# Side-chain substitutions in a nanobody against a bS18 acetyltransferase

The target was the [ribosomal protein bS18]-alanine N-acetyltransferase of a Marinimicrobia bacterium, possibly a single domain of it. The site consisted mainly of loops and strands, with charged side chains beside nonpolar ones. All structures were computer models, and each effect on binding was predicted from them rather than measured.

Target sequence: MIIRIGSINDLNQIYQIEQLCFLGSPWPLKMIQQELLDKNDRKTWIIESDKIIVGYCMVRLVPKEIHLINMAVIPSQQKMGIGQKLLNHFLDNTPPKTSVFLEVKRSNFPAINLYLNTGFEEIAVHEKYYSDGEDAIVMCLKI

Starting nanobody: EVQLVESGGGLVQAGGSLRLSCVASGITIKNRTLAWYRQPPGNERDWVATIKKGKTYYADSVKGRFTVSRDNAKNTLYLQMNSLEPEDTATYYCWDFLDSIWGQGTLVTVSS

Residues are numbered sequentially along each chain, not by an antibody scheme.

In the starting model, the binder's CDR loops gathered around the target's polar D38–K43 segment and nearby L61. Binder framework residues Y37 and W102 rested against target P95, and binder D46 formed a salt bridge with target K97. Each round made one substitution in the best design so far and was compared with that design.

## CDR3 beside target K39 and K43

Round 1 tested L98G in CDR3 and gave a large predicted loss. The leucine had lain against target K39 and K43, whose long hydrocarbon stems can accommodate a nonpolar neighbour. The variant could not be placed reliably, but glycine presumably gave up that packing and loosened the loop.

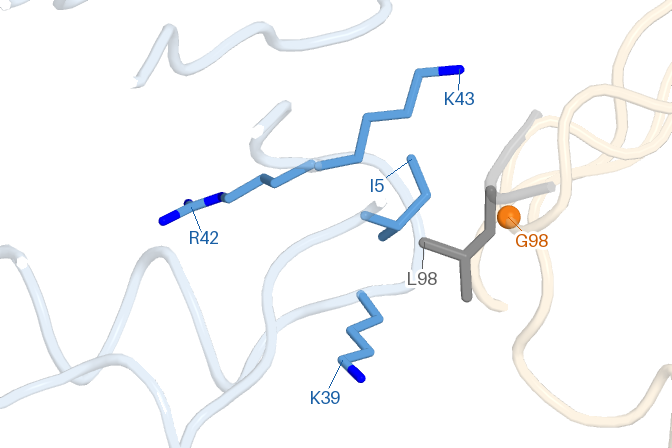
L98G overlaid on the earlier pose near target I5, K39, R42 and K43, with the old side chain in gray, the new residue in orange and target residues in blue. Only one of the repeated predictions is pictured each time, with dashes for its possible hydrogen bonds; the text counts only contacts that most of the models share.

In round 2, L98P was predicted to weaken binding greatly. No dependable binding geometry emerged. Proline restricts the backbone and has a short reach, so it may have been unable to meet the target lysines as leucine had.

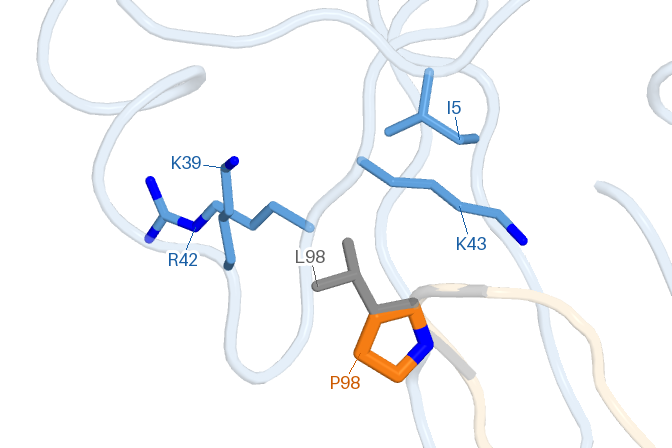
L98P laid onto the earlier pose, beside target I5, K39, R42 and K43.

L98I, in round 3, produced a predicted loss. Isoleucine still touched target K39 but no longer reached K43. Because it differs from leucine in branching closer to the backbone, the result suggested that shape mattered here as well as hydrophobicity.

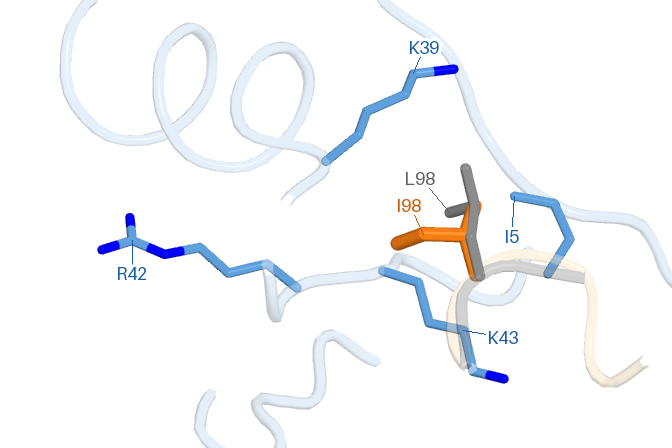
L98I with target I5, K39, R42 and K43.

Round 4 introduced L98R, with a large predicted loss. The model did not settle on a trustworthy complex. Arginine has ample length, but its positive charge was probably unwelcome beside target K39 and K43.

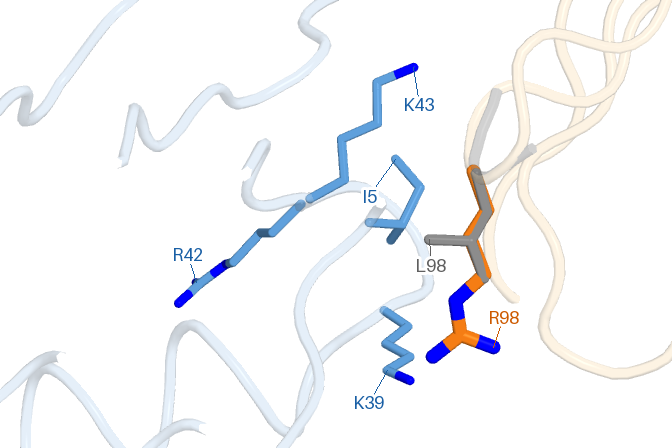
L98R superimposed on the earlier pose, near target I5, K39, R42 and K43.

## CDR2 and CDR3 around target D38–K43 and N93

The CDR3 substitution S100W was predicted to weaken binding sharply in round 5. Serine had sat against target N93, hydrogen bonding to its backbone and to target K43. The variant's placement was uncertain; the rigid indole may have fitted poorly while also removing the hydroxyl.

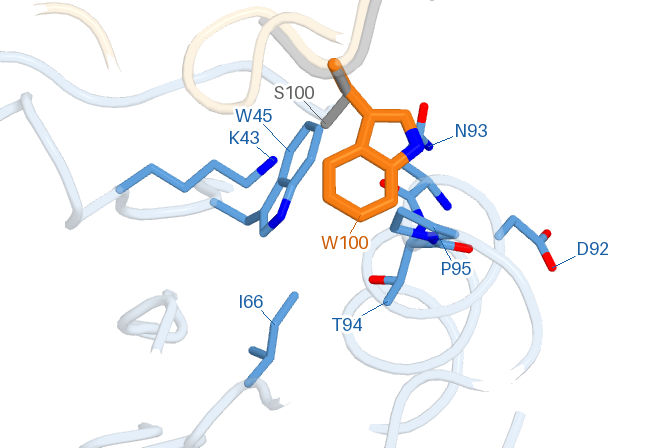
S100W overlaid on the earlier pose, among target residues including K43, W45, N93 and P95.

Round 6 moved to CDR2, where K53Y brought a large predicted loss. The lysine had formed a salt bridge with target D38 and leaned on N40. No reliable complex was obtained, and the loss of positive charge beside the acidic D38 was a plausible cause.

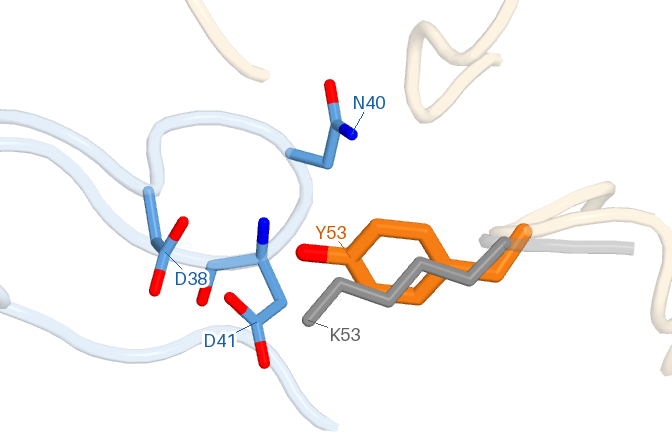
K53Y with target D38, N40 and D41.

A large predicted loss followed F97V, made in CDR3 in round 7. The phenylalanine had nestled among target D41, R42, K43 and L61, with its backbone hydrogen bonded to K43. The variant had no convincing placement, and valine was probably too small to span this surface.

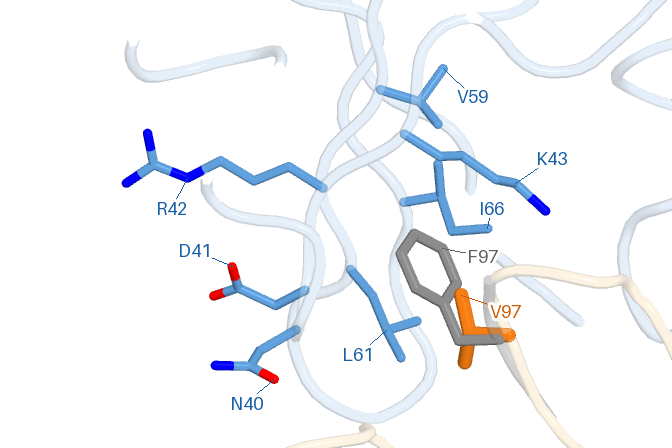
F97V laid onto the earlier pose, near target residues including D41, R42, K43 and L61.

In round 8, F97D was predicted to weaken binding severely. The bound arrangement was again unresolved. Aspartate removed the ring and would have put a negative charge near target D41 and the nonpolar L61, costs that nearby K43 apparently could not offset.

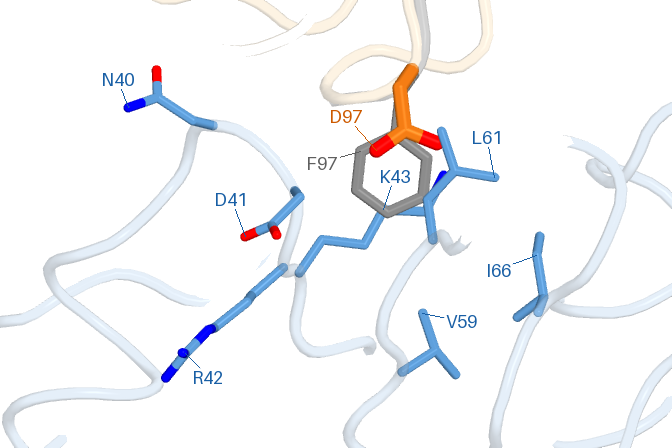
F97D superimposed on the earlier pose, near target residues including D41, R42, K43 and L61.

Round 9 tried S100T and returned a large predicted loss. Threonine retains the hydroxyl that serine had offered to target K43 and N93, yet the variant could not be positioned with confidence. Its branch next to the backbone may have interfered, although the contacts did not establish this.

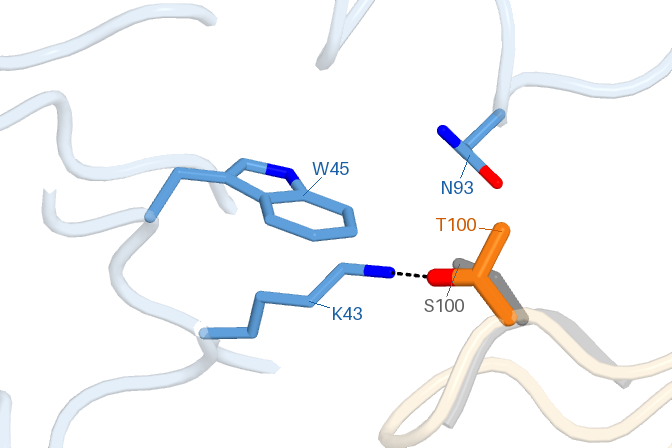
S100T with target K43, W45 and N93.

## CDR3 and CDR1 at the target's K39 loop

L98Y, in round 10, gave a large predicted gain. Tyrosine kept leucine's contacts with target K39 and K43, extended to I5 and hydrogen bonded to the backbone of G6. Its own backbone also bonded to K43. The ring probably suited the lysine stems while carrying a hydroxyl to a partner that leucine could not use. This variant became the best design so far.

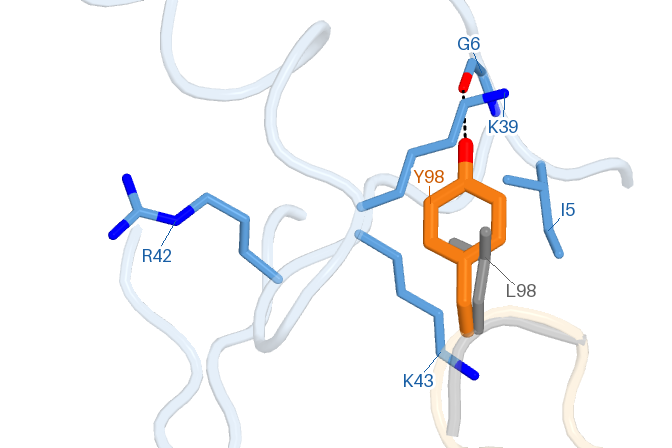
L98Y with target I5, G6, K39, R42 and K43.

Round 11 placed R32L in CDR1, which was predicted to weaken binding. Both residues only grazed target K39 and N40. Elsewhere, the backbone of binder N31 gained a hydrogen bond to target N40, while binder S100 lost its bond to the backbone of target N93. These shifts did not clearly explain the result, and R32 was retained.

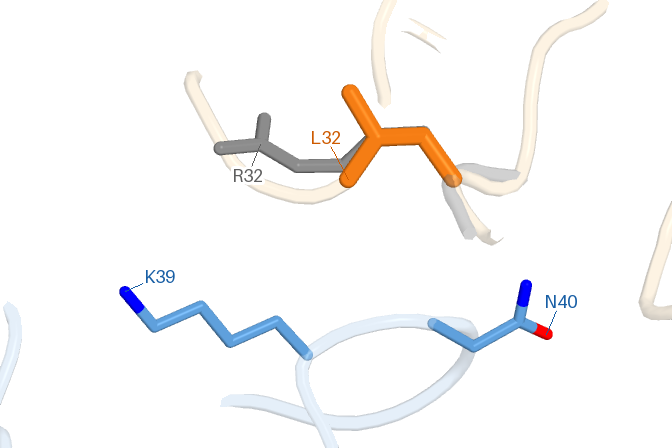
R32L with target K39 and N40.

Y98D caused a large predicted loss in round 12. No credible complex was modelled. A negative charge might seem suited to target K39 and K43, but aspartate lacks the ring and the length that had apparently let tyrosine cover them and reach I5 and G6.

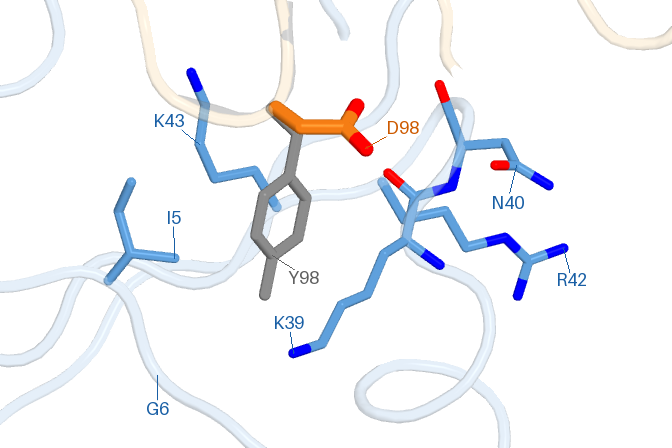
Y98D with target I5, G6, K39, N40, R42 and K43.

## CDR2 facing target L61 and P63

In round 13, T50M in CDR2 was predicted to strengthen binding. Threonine had made only glancing contact with target P63, whereas methionine settled against both L61 and P63. The longer, flexible side chain probably filled spare room over this nonpolar patch. The backbone of binder N31 also gained a hydrogen bond to target N40. T50M joined L98Y in the best design so far.

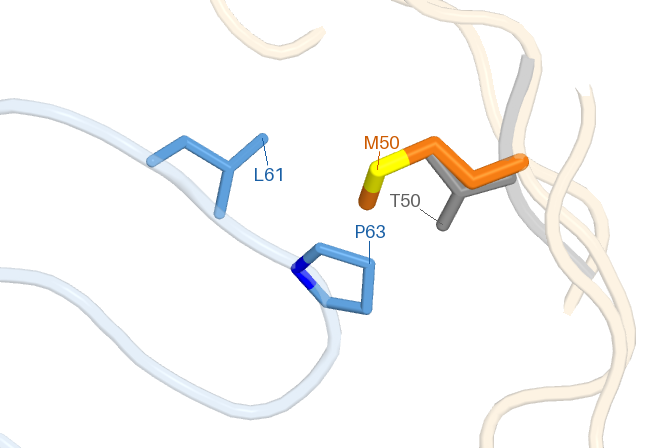
T50M with target L61 and P63.

## CDR3 on either side of target K43

Round 14 tested Y98N, and the predicted loss was large. Asparagine touched target K39 and hydrogen bonded to its backbone, but tyrosine's contacts with I5, G6 and K43 disappeared. A local polar bond seemed a poor exchange for the ring's broad coverage.

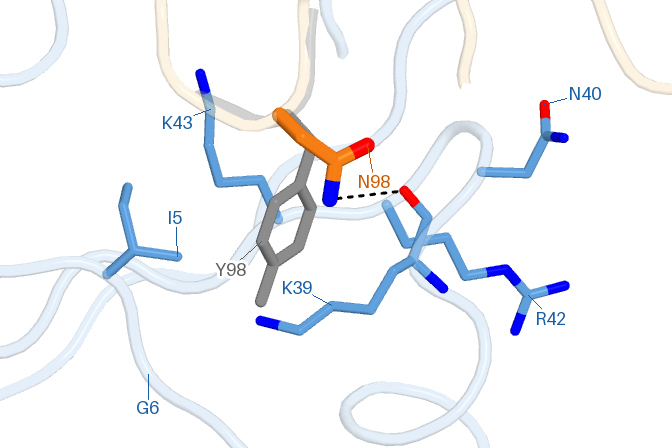
Y98N with target I5, G6, K39, N40, R42 and K43.

F97W led to a predicted loss in round 15. Tryptophan preserved phenylalanine's contacts and added target V59 and I66, but binder T33 lost its backbone-to-backbone hydrogen bond with target N40. The larger ring may have gained its extra packing by disturbing the neighbouring fit of CDR1.

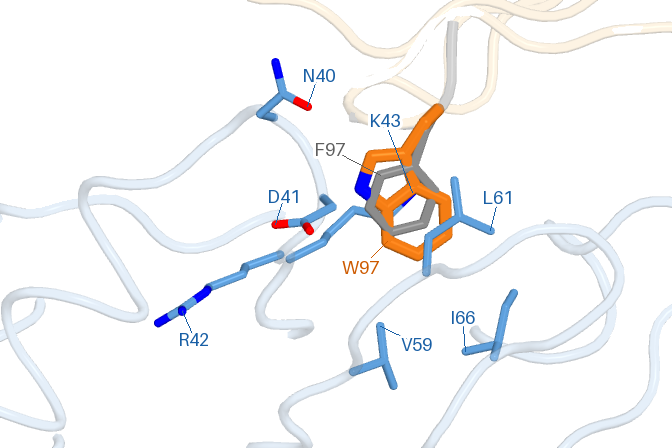
F97W among target residues including N40, K43, V59, L61 and I66.

In round 16, F97Y was predicted to weaken binding greatly. The variant yielded no reliable geometry from which to read contacts. One possibility was that the added hydroxyl pointed toward nonpolar target V59 and L61, where it would have lacked a hydrogen-bonding partner.

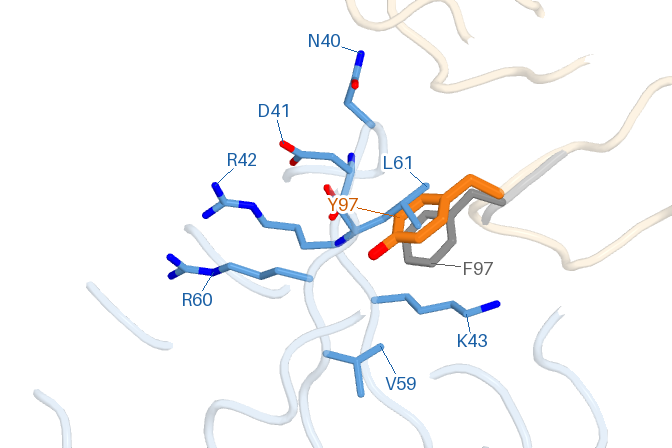
F97Y overlaid on the earlier pose, near target residues including D41, K43, V59 and L61.

Round 17 introduced S100L, with a predicted loss. Leucine stayed against target N93 and reached W45, but serine's hydrogen bond to K43 was gone, and binder Y98 no longer rested on that lysine. The new nonpolar contact apparently did not repay these changes. Why leucine fared less badly than threonine remained unexplained.

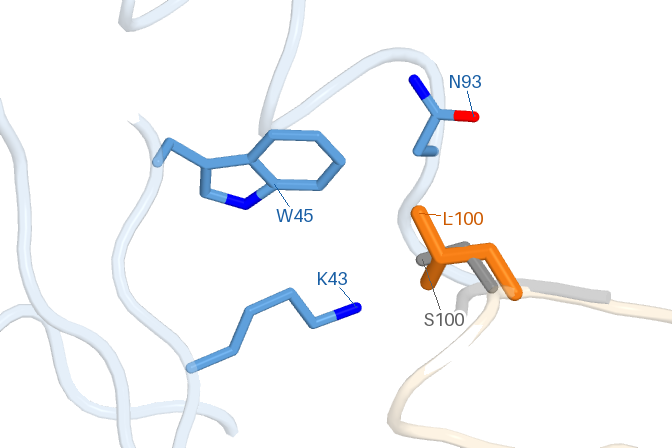
S100L with target K43, W45 and N93.

## The interface as a whole

The best design overall was L98Y/T50M, a large predicted gain over the starting nanobody, and its interface was modelled with confidence.

Final nanobody: EVQLVESGGGLVQAGGSLRLSCVASGITIKNRTLAWYRQPPGNERDWVAMIKKGKTYYADSVKGRFTVSRDNAKNTLYLQMNSLEPEDTATYYCWDFYDSIWGQGTLVTVSS

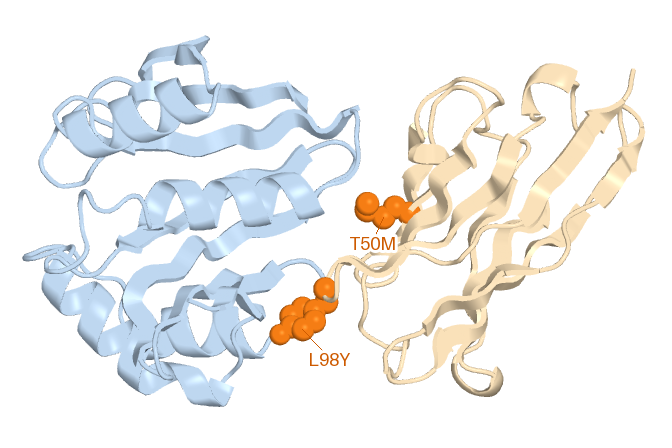
The final complex, with the target in pale blue, the binder in pale orange and the substituted side chains M50 and Y98 as orange spheres.

The predictions favored a binder that gripped the target's K39–K43 stretch with adjacent CDR3 aromatics. Binder position 98 did best with tyrosine, which lay along the lysines and reached target I5 and G6; short or charged replacements were disfavored. Position 97 did best with phenylalanine, and even the other aromatics tested brought predicted losses. At position 100, serine was preferred to every larger residue tried.

In CDR2, the predictions favored methionine over threonine at position 50, facing target L61 and P63, and lysine over tyrosine at position 53, beside target D38 and D41. In CDR1 they favored keeping R32, despite its marginal contact. Other modelled contacts went untested: binder T33 with target N40, binder K52 with target D41, binder D46 with target K97, and binder Y37, W95 and W102 around target P95.

Overall, the predictions favored extending side chains onto nearby target surface while preserving existing contacts. They argued against choosing a residue for charge alone, assuming that a similar residue would be tolerated, or adding bulk at the expense of established hydrogen bonds.